Target, a SUKH-3 domain-containing protein from Paenibacillaceae: MSKETLKILRDSGWYEGRSIDIKEIEENLERLGYIVFPEVKNFLKEFGNLVIEDSINDETHNTSIRFTNYDNCGSFKSEEKYAGESLVPVGMIDSGYLVLFVSESGKVYCSTGKLGDNSIEAWENLISGGGGKPWGNF

Starting antibody Fv, heavy and light variable domains: VH: QVQLQQSGAELVKPGASVKLSCKASGYTFTSAFMNWVRQRPEQGLEWIGWIFPLVGRTQYNEKFKGKATLTTDTSSSTAYMQLSRLTSEDSAVYFCARLLPGSGFDYWGQGTLVTVSA VL: DIVMTQSPATLSVTPGDRVSLSCRASQSINRRVHWYQQKSHESPRLLIKYASTLVSGIPSRFSGSGSGSDFTLSINSVEPEDVGVYYCQNDTNGISTFGAGTKLELK

The predicted pose of the binder on its target:
Amino acid sequence: MSKETLKILRDSGWYEGRSIDIKEIEENLERLGYIVFPEVKNFLKEFGNLVIEDSINDETHNTSIRFTNYDNCGSFKSEEKYAGESLVPVGMIDSGYLVLFVSESGKVYCSTGKLGDNSIEAWENLISGGGGKPWGNF
Amino acid sequence: QVQLQQSGAELVKPGASVKLSCKASGYTFTSAFMNWVRQRPEQGLEWIGWIFPLVGRTQYNEKFKGKATLTTDTSSSTAYMQLSRLTSEDSAVYFCARLLPGSGFDYWGQGTLVTVSA
Amino acid sequence: DIVMTQSPATLSVTPGDRVSLSCRASQSINRRVHWYQQKSHESPRLLIKYASTLVSGIPSRFSGSGSGSDFTLSINSVEPEDVGVYYCQNDTNGISTFGAGTKLELK
Repeated sequence: MSKETLKILRDSGWYEGRSIDIKEIEENLERLGYIVFPEVKNFLKEFGNLVIEDSINDETHNTSIRFTNYDNCGSFKSEEKYAGESLVPVGMIDSGYLVLFVSESGKVYCSTGKLGDNSIEAWENLISGGGGKPWGNF
Repeated sequence: QVQLQQSGAELVKPGASVKLSCKASGYTFTSAFMNWVRQRPEQGLEWIGWIFPLVGRTQYNEKFKGKATLTTDTSSSTAYMQLSRLTSEDSAVYFCARLLPGSGFDYWGQGTLVTVSA
Repeated sequence: DIVMTQSPATLSVTPGDRVSLSCRASQSINRRVHWYQQKSHESPRLLIKYASTLVSGIPSRFSGSGSGSDFTLSINSVEPEDVGVYYCQNDTNGISTFGAGTKLELK
């Protein structure tokens, strides 16, 4: 990751080797019918429960959102069709406009497309890059 | 060539409901947010809410919860707003406006005049 | 909710004037302010996004500045076609709030 992306993540409380207790997050996801795949657990342990103030893009990214706020949206079947695999919602990015997903294989998506093949690539693309690739261009 | 074409003016009685439409063209309808904005006579802009058509997710201004209901028909690239239990205070021009993530409201419809008269 | 306060309510100008329109947020919103122009009987038009980024196709006489809670839209040489109402908008957390507007009119 670039120095700029690392600084933004560290200012939010992330650090290399971070591993939080995700019991409550897992229980909420399972209550909503999601399978919390191993790659999703790895993402949540490292990046869960953060409020990231992205001063480069003037956005806030939040991985501490209680998922009861998704009850109005129903399923994410359209996003899963575009991704070609199961997706688990893990947060909200772009100040609450976009849902952040981690797939069964550990790829990272948002409501409009793919952010990266892993969390490192995804944060770099979101914060210091031009964003992700739209659905159908990956 | 992004265009947002709104439905025609409405004249209705108090207590009625109306359903306004906003037909989008020139972009991928499901990839952007559709916002609705009210402007009462000689007043400013009031945000009503948005819908994200890909999944039907909505966000409302608290003032308009119970008054406005946002929906879409993705097969026709059309956004709808239903306004219920209309009163004279709901007489206004109603705009739809597109939001791409990371931008402001870059394209607006022409507005639909709703007149609520006894 | 974040309140956006615009001043002045009305600004009377002569073509060629340099003008500044103020927008103040009730709390810090970083640079999350967008500016719109609405001419009589027209839809609003986006001018500036994120406090200072000029939208493609907008004349370079328009500029925006500020961060935190105090923001300014400037027109460095007003033209007669600039008559209209100017709105600032915040959309922090996906919740949009508009200011009440500044009416720009010719003397």

Residues were numbered sequentially along each chain, not by an antibody scheme. All structures and outcomes here were computed, and every statement about binding is a prediction rather than a measurement.

The site lay around a target strand bearing Tyr97 and Leu98 and the loop leading into it, which included Ser95. In the starting design, heavy Phe33, Trp50, Leu99 and Pro101 gathered around those two strand residues. Heavy CDR-H2 also reached target Ser111, Thr112, Trp135 and a helical patch of Ser78, Glu79 and Tyr82. Light CDR-L3 hydrogen-bonded to target Ser95 and Tyr97, while light Arg31, Arg32 and Tyr50 met the acidic target pair Asp58 and Glu59.

## Variant 1: light positions 30, 92 and 93

Light Asn30→Tyr in CDR-L1 was combined with light Thr92→Val and Asn93→Asp in CDR-L3. Asn30 had grazed target Glu53, Thr92 had no lasting contact, and Asn93 had shared a backbone hydrogen bond with target Ser95.

The variant ranked better than the starting design and became the running best. Its new side chains made only slight contact: Tyr30 with target Glu53 and Ser55, Val92 with Ser95, and Asp93 with Ser95 and Gly96. Elsewhere, heavy Val55 settled against target Ser78 and Glu79, and heavy Pro101 against target Asp94, while light Arg31 lost its packing on target Asp58 and light Tyr50 its hydrogen bond to target Glu59. Better seating of the heavy chain may have helped, but no single substitution could be credited.

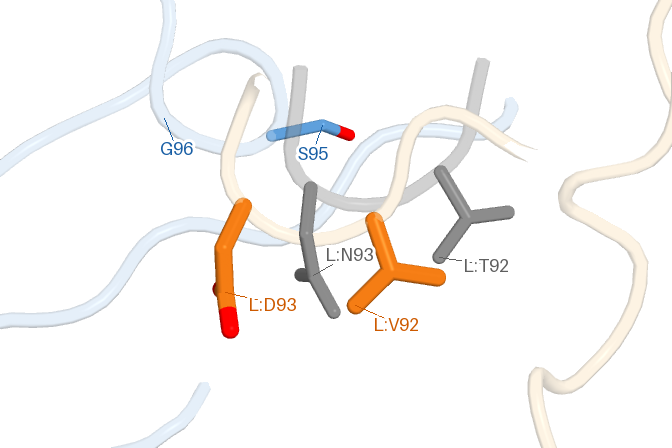
Light Asn93→Asp and Thr92→Val beside target Ser95 and Gly96, with old side chains in gray, new ones in orange and target residues in blue. Here and below, any dashes link polar atoms that lie close in one sampled model; the description keeps to bonds found in a majority of the models.

## Variant 2: light position 32

Light Arg32→Phe replaced a CDR-L1 residue that formed a salt bridge with target Glu59, hydrogen-bonded to the Asp58 backbone, and both bonded to and rested on Ser95.

The two designs ranked about level, so Arg32 stayed. Phe32 lay against target Asn62 and Ser95 in a shifted pose. Heavy Gly102 lost a backbone hydrogen bond to target Glu59, but light Arg31 gained a salt bridge to target Glu53 and light Asp91 a hydrogen bond to target Ser95. The new contacts apparently offset those lost.

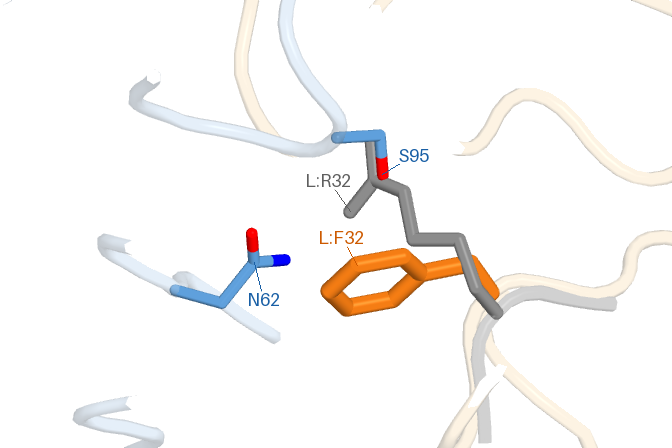
Light Arg32→Phe near target Asn62 and Ser95, with the old binder laid onto the new pose.

## Variant 3: heavy position 101

Heavy Pro101→Leu changed a CDR-H3 residue that sat against target Asp94 and Leu98.

This variant scored far above the running best and replaced it. Leu101 kept both contacts and added target Tyr97. Heavy Leu54 gained packing on target Thr112, light Tyr30 on target Thr60, and light Tyr50 on target Glu59. Leucine reaches farther than proline and probably filled the hydrophobic space by Tyr97 and Leu98 more completely. The gain came even though light Arg32 lost its bonds to target Asp58 and Glu59, and heavy Gly102 its bond to Glu59.

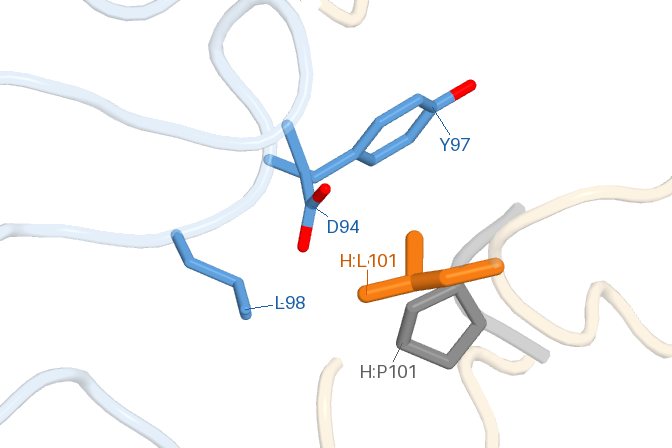
Heavy Pro101→Leu with target Asp94, Tyr97 and Leu98.

## Variant 4: heavy position 102

Heavy Gly102→Ala added a methyl group to the next CDR-H3 residue, which had only brushed target Glu59.

By the model, the variant was far less likely to bind, and Gly102 was kept. Ala102 just reached target Thr60 and Asp94. Three contacts that had arrived with Leu101 disappeared: heavy Leu101 with target Tyr97, heavy Leu54 with target Thr112, and light Tyr30 with target Thr60. Glycine may have allowed a backbone shape or a close approach that positioned its neighbor.

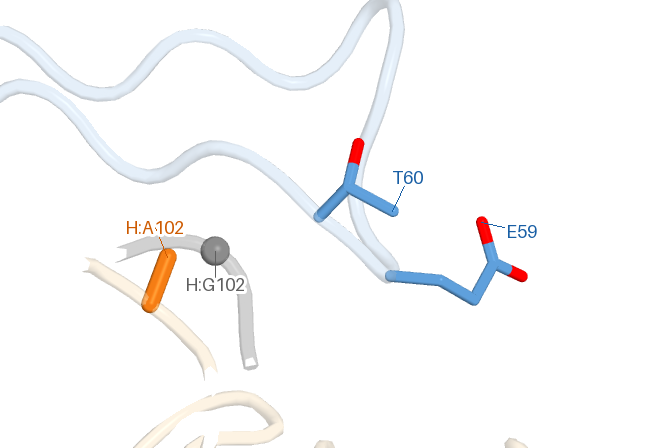
Heavy Gly102→Ala near target Glu59 and Thr60.

## Variant 5: heavy position 101

Heavy Leu101→Trp put a large aromatic ring where leucine had touched target Asp94, Tyr97 and Leu98.

It ranked far worse and was dropped. Trp101 kept target Asp94 and Leu98 and reached Ile93 and Leu126, but no longer packed against Tyr97. The pose moved, giving light Arg32 a salt bridge to target Asp94 while parting heavy Leu54 from target Thr112 and heavy Arg57 from target Val99. Taken with the proline result, this suggested a space that suited leucine and could accept tryptophan only by displacing the antibody.

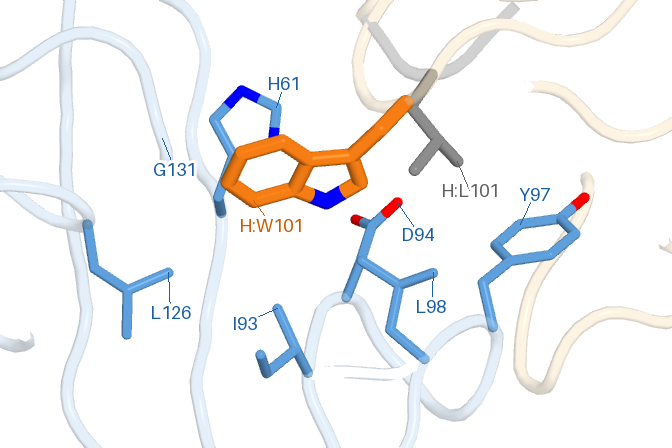
Heavy Leu101→Trp among target residues including Ile93, Asp94, Tyr97, Leu98 and Leu126.

## Variant 6: heavy position 55

Heavy Val55→Ile lengthened by one carbon a CDR-H2 side chain resting on target Ser78 and Glu79 in the helical patch.

The result scored far below the running best, which kept its valine. Ile55 touched the same two residues, but heavy Leu54 lost target Thr112 and light Arg32 lost its hydrogen bond to target Ser95. A tight fit against the helix was one possibility, though the contacts did not readily explain so large a drop.

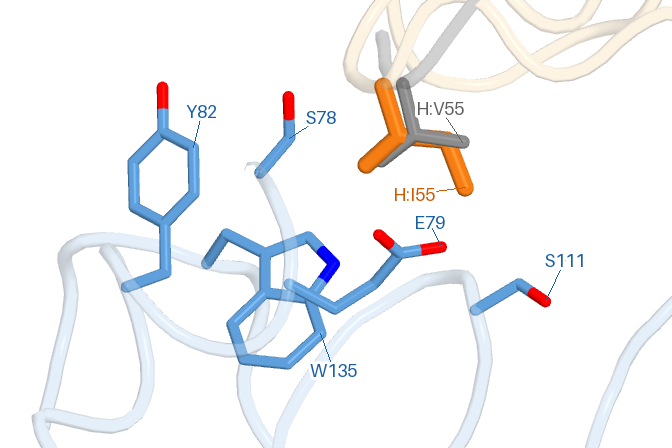
Heavy Val55→Ile beside target Ser78, Glu79 and Tyr82, with Ser111 and Trp135 also drawn.

## Variant 7: heavy position 54, light positions 50 and 94

Heavy Leu54→Ile came with light Tyr50→His and light Gly94→Glu. Leu54, in CDR-H2, had contacted target Thr112, and Tyr50, in CDR-L2, had contacted target Glu59. Gly94, in CDR-L3, had made a backbone hydrogen bond with target Ser95.

The combination ranked far worse, and none of it was carried forward. No reliable pose emerged, so the new contacts were unknown. Glutamate might have been too long or too charged for a position so close to the target backbone, but either other substitution could have been responsible.

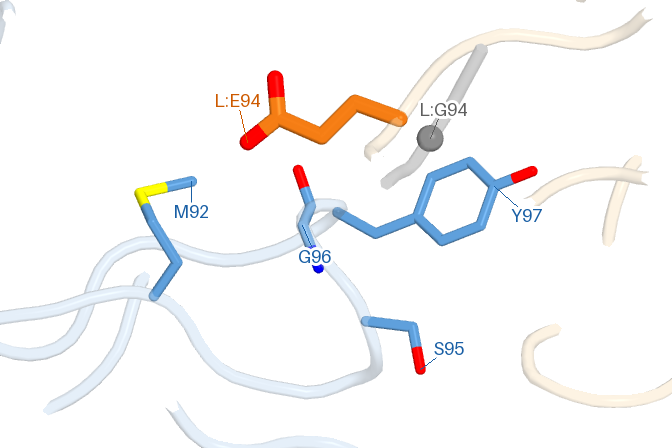
Light Gly94→Glu near target Met92, Ser95, Gly96 and Tyr97, with the variant laid onto the earlier design's pose.

## Variant 8: heavy position 52

Heavy Phe52→Tyr added a hydroxyl to a CDR-H2 ring lying against target Leu98 and Thr112.

The ranking was essentially unchanged, and Phe52 remained. Tyr52 preserved both contacts and added target Ser111. The shared ring probably did the useful work, with the hydroxyl tolerated beside the polar serine and threonine.

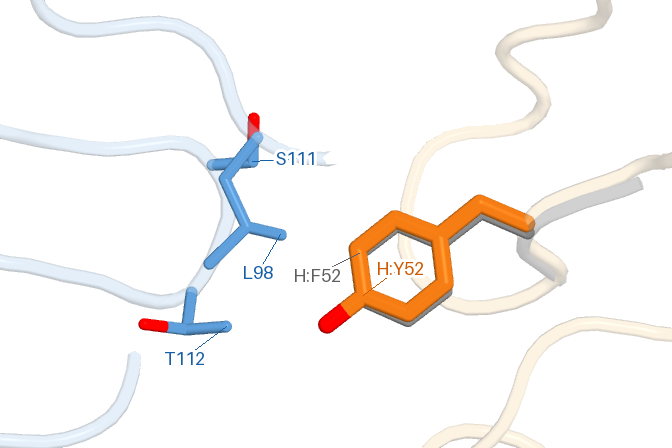
Heavy Phe52→Tyr with target Leu98, Ser111 and Thr112.

## Variant 9: heavy position 33, light positions 30 and 50

Heavy Phe33→Val was joined by light Tyr30→Phe and light Tyr50→Arg. Phe33, in CDR-H1, had covered target Tyr97 and Leu98. Tyr30 had rested on target Ser55 and Thr60, and Tyr50 on target Glu59.

The model judged this variant far less likely to bind, so the running best stood. The complex could not be placed with confidence. Shrinking Phe33 plausibly left a gap over the central hydrophobic pair, although its effect could not be separated from those of the light-chain substitutions.

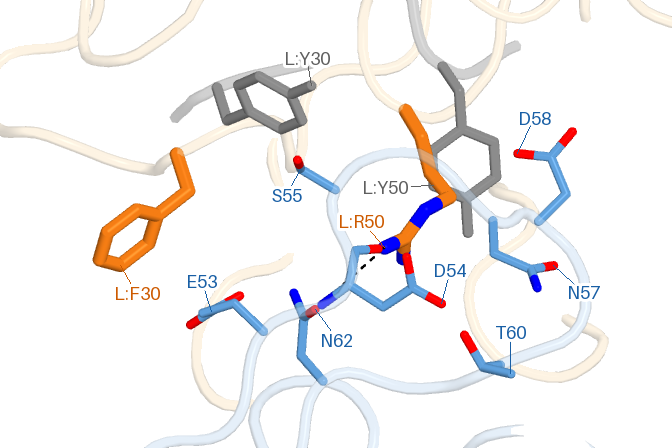
Light Tyr50→Arg and Tyr30→Phe near target residues including Glu53, Ser55, Asp58, Thr60 and Asn62.

## Variant 10: heavy position 33

Heavy Phe33→Asn, made alone, exchanged the ring on target Tyr97 and Leu98 for a small amide.

The variant fell far below the running best and was set aside. It yielded no dependable pose. Here the loss belonged to one position: asparagine presumably offered too little nonpolar surface to cover the two target side chains. A need for a large hydrophobic residue also fitted the valine-containing variant, without proving the cause there.

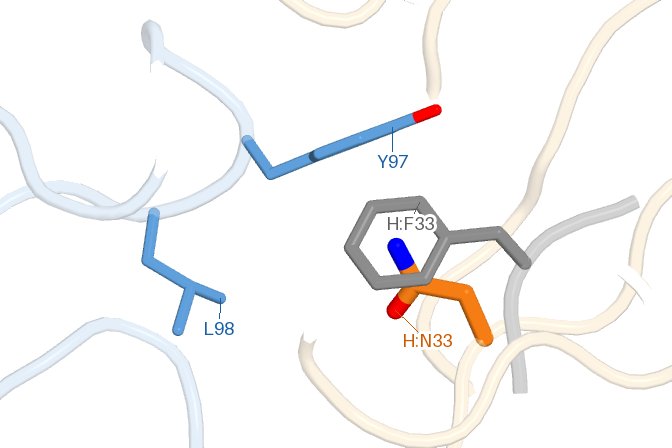
Heavy Phe33→Asn beside target Tyr97 and Leu98.

## Variant 11: heavy position 57

Heavy Arg57→Pro altered a CDR-H2 residue that hydrogen-bonded to the backbone of target Tyr97 and leaned on Val99.

With proline the design ranked far worse, so arginine was retained. The predicted pose was too uncertain to assign contacts. Proline has neither arginine's reach nor its hydrogen-bond donors, and it restricts the backbone, so lost contacts, a distorted loop or both could have accounted for the result.

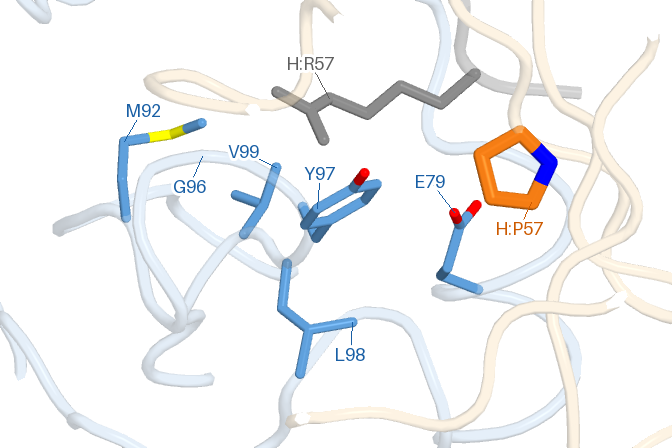
Heavy Arg57→Pro near target residues including Gly96, Tyr97, Leu98 and Val99.

## Variant 12: light position 94

Light Gly94→Ser placed a small polar side chain on the CDR-L3 residue whose backbone bonded to that of target Ser95.

The variant scored above the running best and took its place. Ser94 kept the backbone bond, added a hydrogen bond to the backbone of target Gly96, and nestled against Gly96 and Tyr97. Light Tyr50 also gained contact with target Thr60. Serine seemed small enough to fit against the target loop while supplying a partner for its backbone.

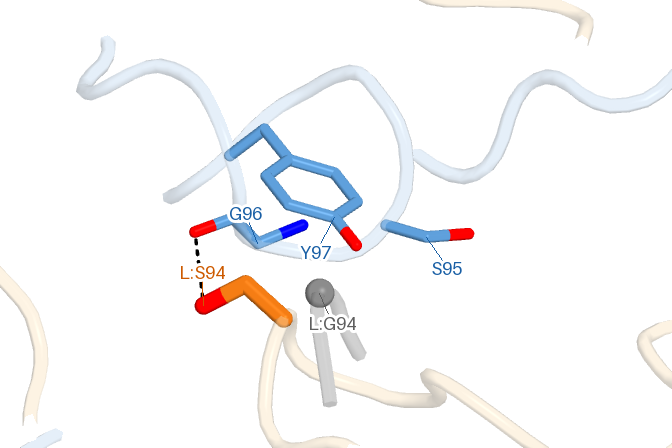
Light Gly94→Ser with target Ser95, Gly96 and Tyr97.

## Variant 13: heavy positions 55 and 101, light position 94

Heavy Val55→Pro, heavy Leu101→Asp and light Ser94→Leu were made together. Val55 had touched target Ser78 and Glu79, and Leu101 had touched target Asp94, Tyr97 and Leu98. Ser94 had bonded to the target backbone at Ser95 and Gly96 and packed against Gly96 and Tyr97.

This set ranked far worse and was discarded. No trustworthy pose was found. Aspartate would have brought a negative charge to a hydrophobic patch beside acidic target Asp94, leucine lacked serine's hydroxyl, and proline could have bent CDR-H2. Each was a plausible cause, but none was isolated.

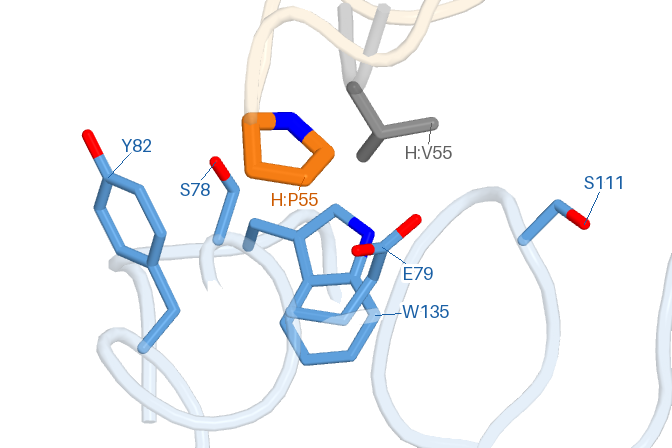
Heavy Val55→Pro beside target Ser78, Glu79 and Tyr82, with Ser111 and Trp135 also drawn.

## Variant 14: light position 91

Light Asp91→Tyr replaced a CDR-L3 residue that both hydrogen-bonded to and packed against target Tyr97.

By the model, the variant was less likely to bind, and Asp91 stayed. Tyr91 lay on target Ser95 instead of Tyr97. Light Arg32 gained a salt bridge to target Glu53 but lost its packing on Ser95 and its hydrogen bond to the Thr60 backbone. The short carboxylate appeared better suited to meeting Tyr97, while the larger ring may have pushed Arg32 aside.

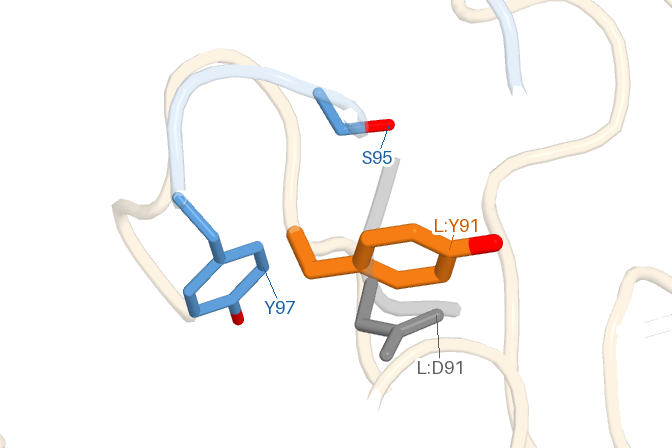
Light Asp91→Tyr with target Ser95 and Tyr97.

## What the predictions favored

The best design overall was variant 12, carrying heavy Pro101→Leu and light Asn30→Tyr, Thr92→Val, Asn93→Asp and Gly94→Ser. It ranked far better than the starting design, and its interface was predicted with confidence.

Final sequences: VH: QVQLQQSGAELVKPGASVKLSCKASGYTFTSAFMNWVRQRPEQGLEWIGWIFPLVGRTQYNEKFKGKATLTTDTSSSTAYMQLSRLTSEDSAVYFCARLLLGSGFDYWGQGTLVTVSA VL: DIVMTQSPATLSVTPGDRVSLSCRASQSIYRRVHWYQQKSHESPRLLIKYASTLVSGIPSRFSGSGSGSDFTLSINSVEPEDVGVYYCQNDVDSISTFGAGTKLELK

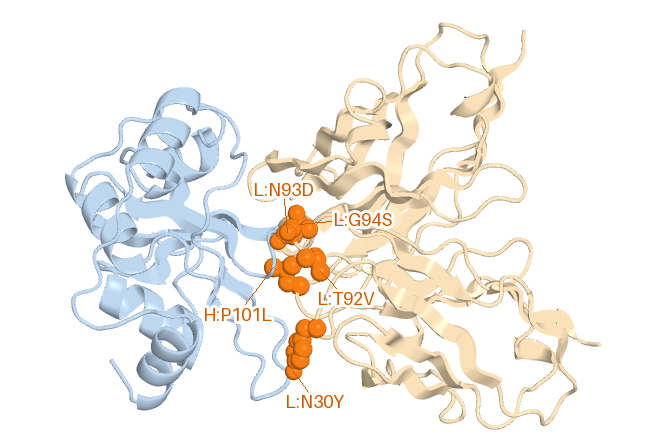
The final complex, with the target in pale blue, the binder in pale orange and side chains that differ from the start as orange spheres.

The predictions favored a close hydrophobic cover over target Tyr97 and Leu98. This meant a large nonpolar ring at heavy 33 and a medium aliphatic side chain at heavy 101, where leucine outranked both proline and tryptophan. Heavy Trp50 and Leu99 also contacted Tyr97 but were never varied. Heavy 52 accepted either phenylalanine or tyrosine.

Around that core, the predictions favored well-placed hydrogen bonds: a short acidic residue at light 91 for target Tyr97, arginine at heavy 57 for the Tyr97 backbone, and serine at light 94 for the backbone at Ser95 and Gly96. Salt bridges to the target's acidic loop seemed less important, since light 32 tolerated phenylalanine and the largest gain came despite losing one.

The model disfavored a small polar residue at heavy 33, proline at heavy 57, and added bulk at heavy 101 or light 91. It also disfavored even one extra carbon on heavy Val55 or Gly102, so a good binder by these predictions filled the space around Tyr97 and Leu98 while keeping those two positions small.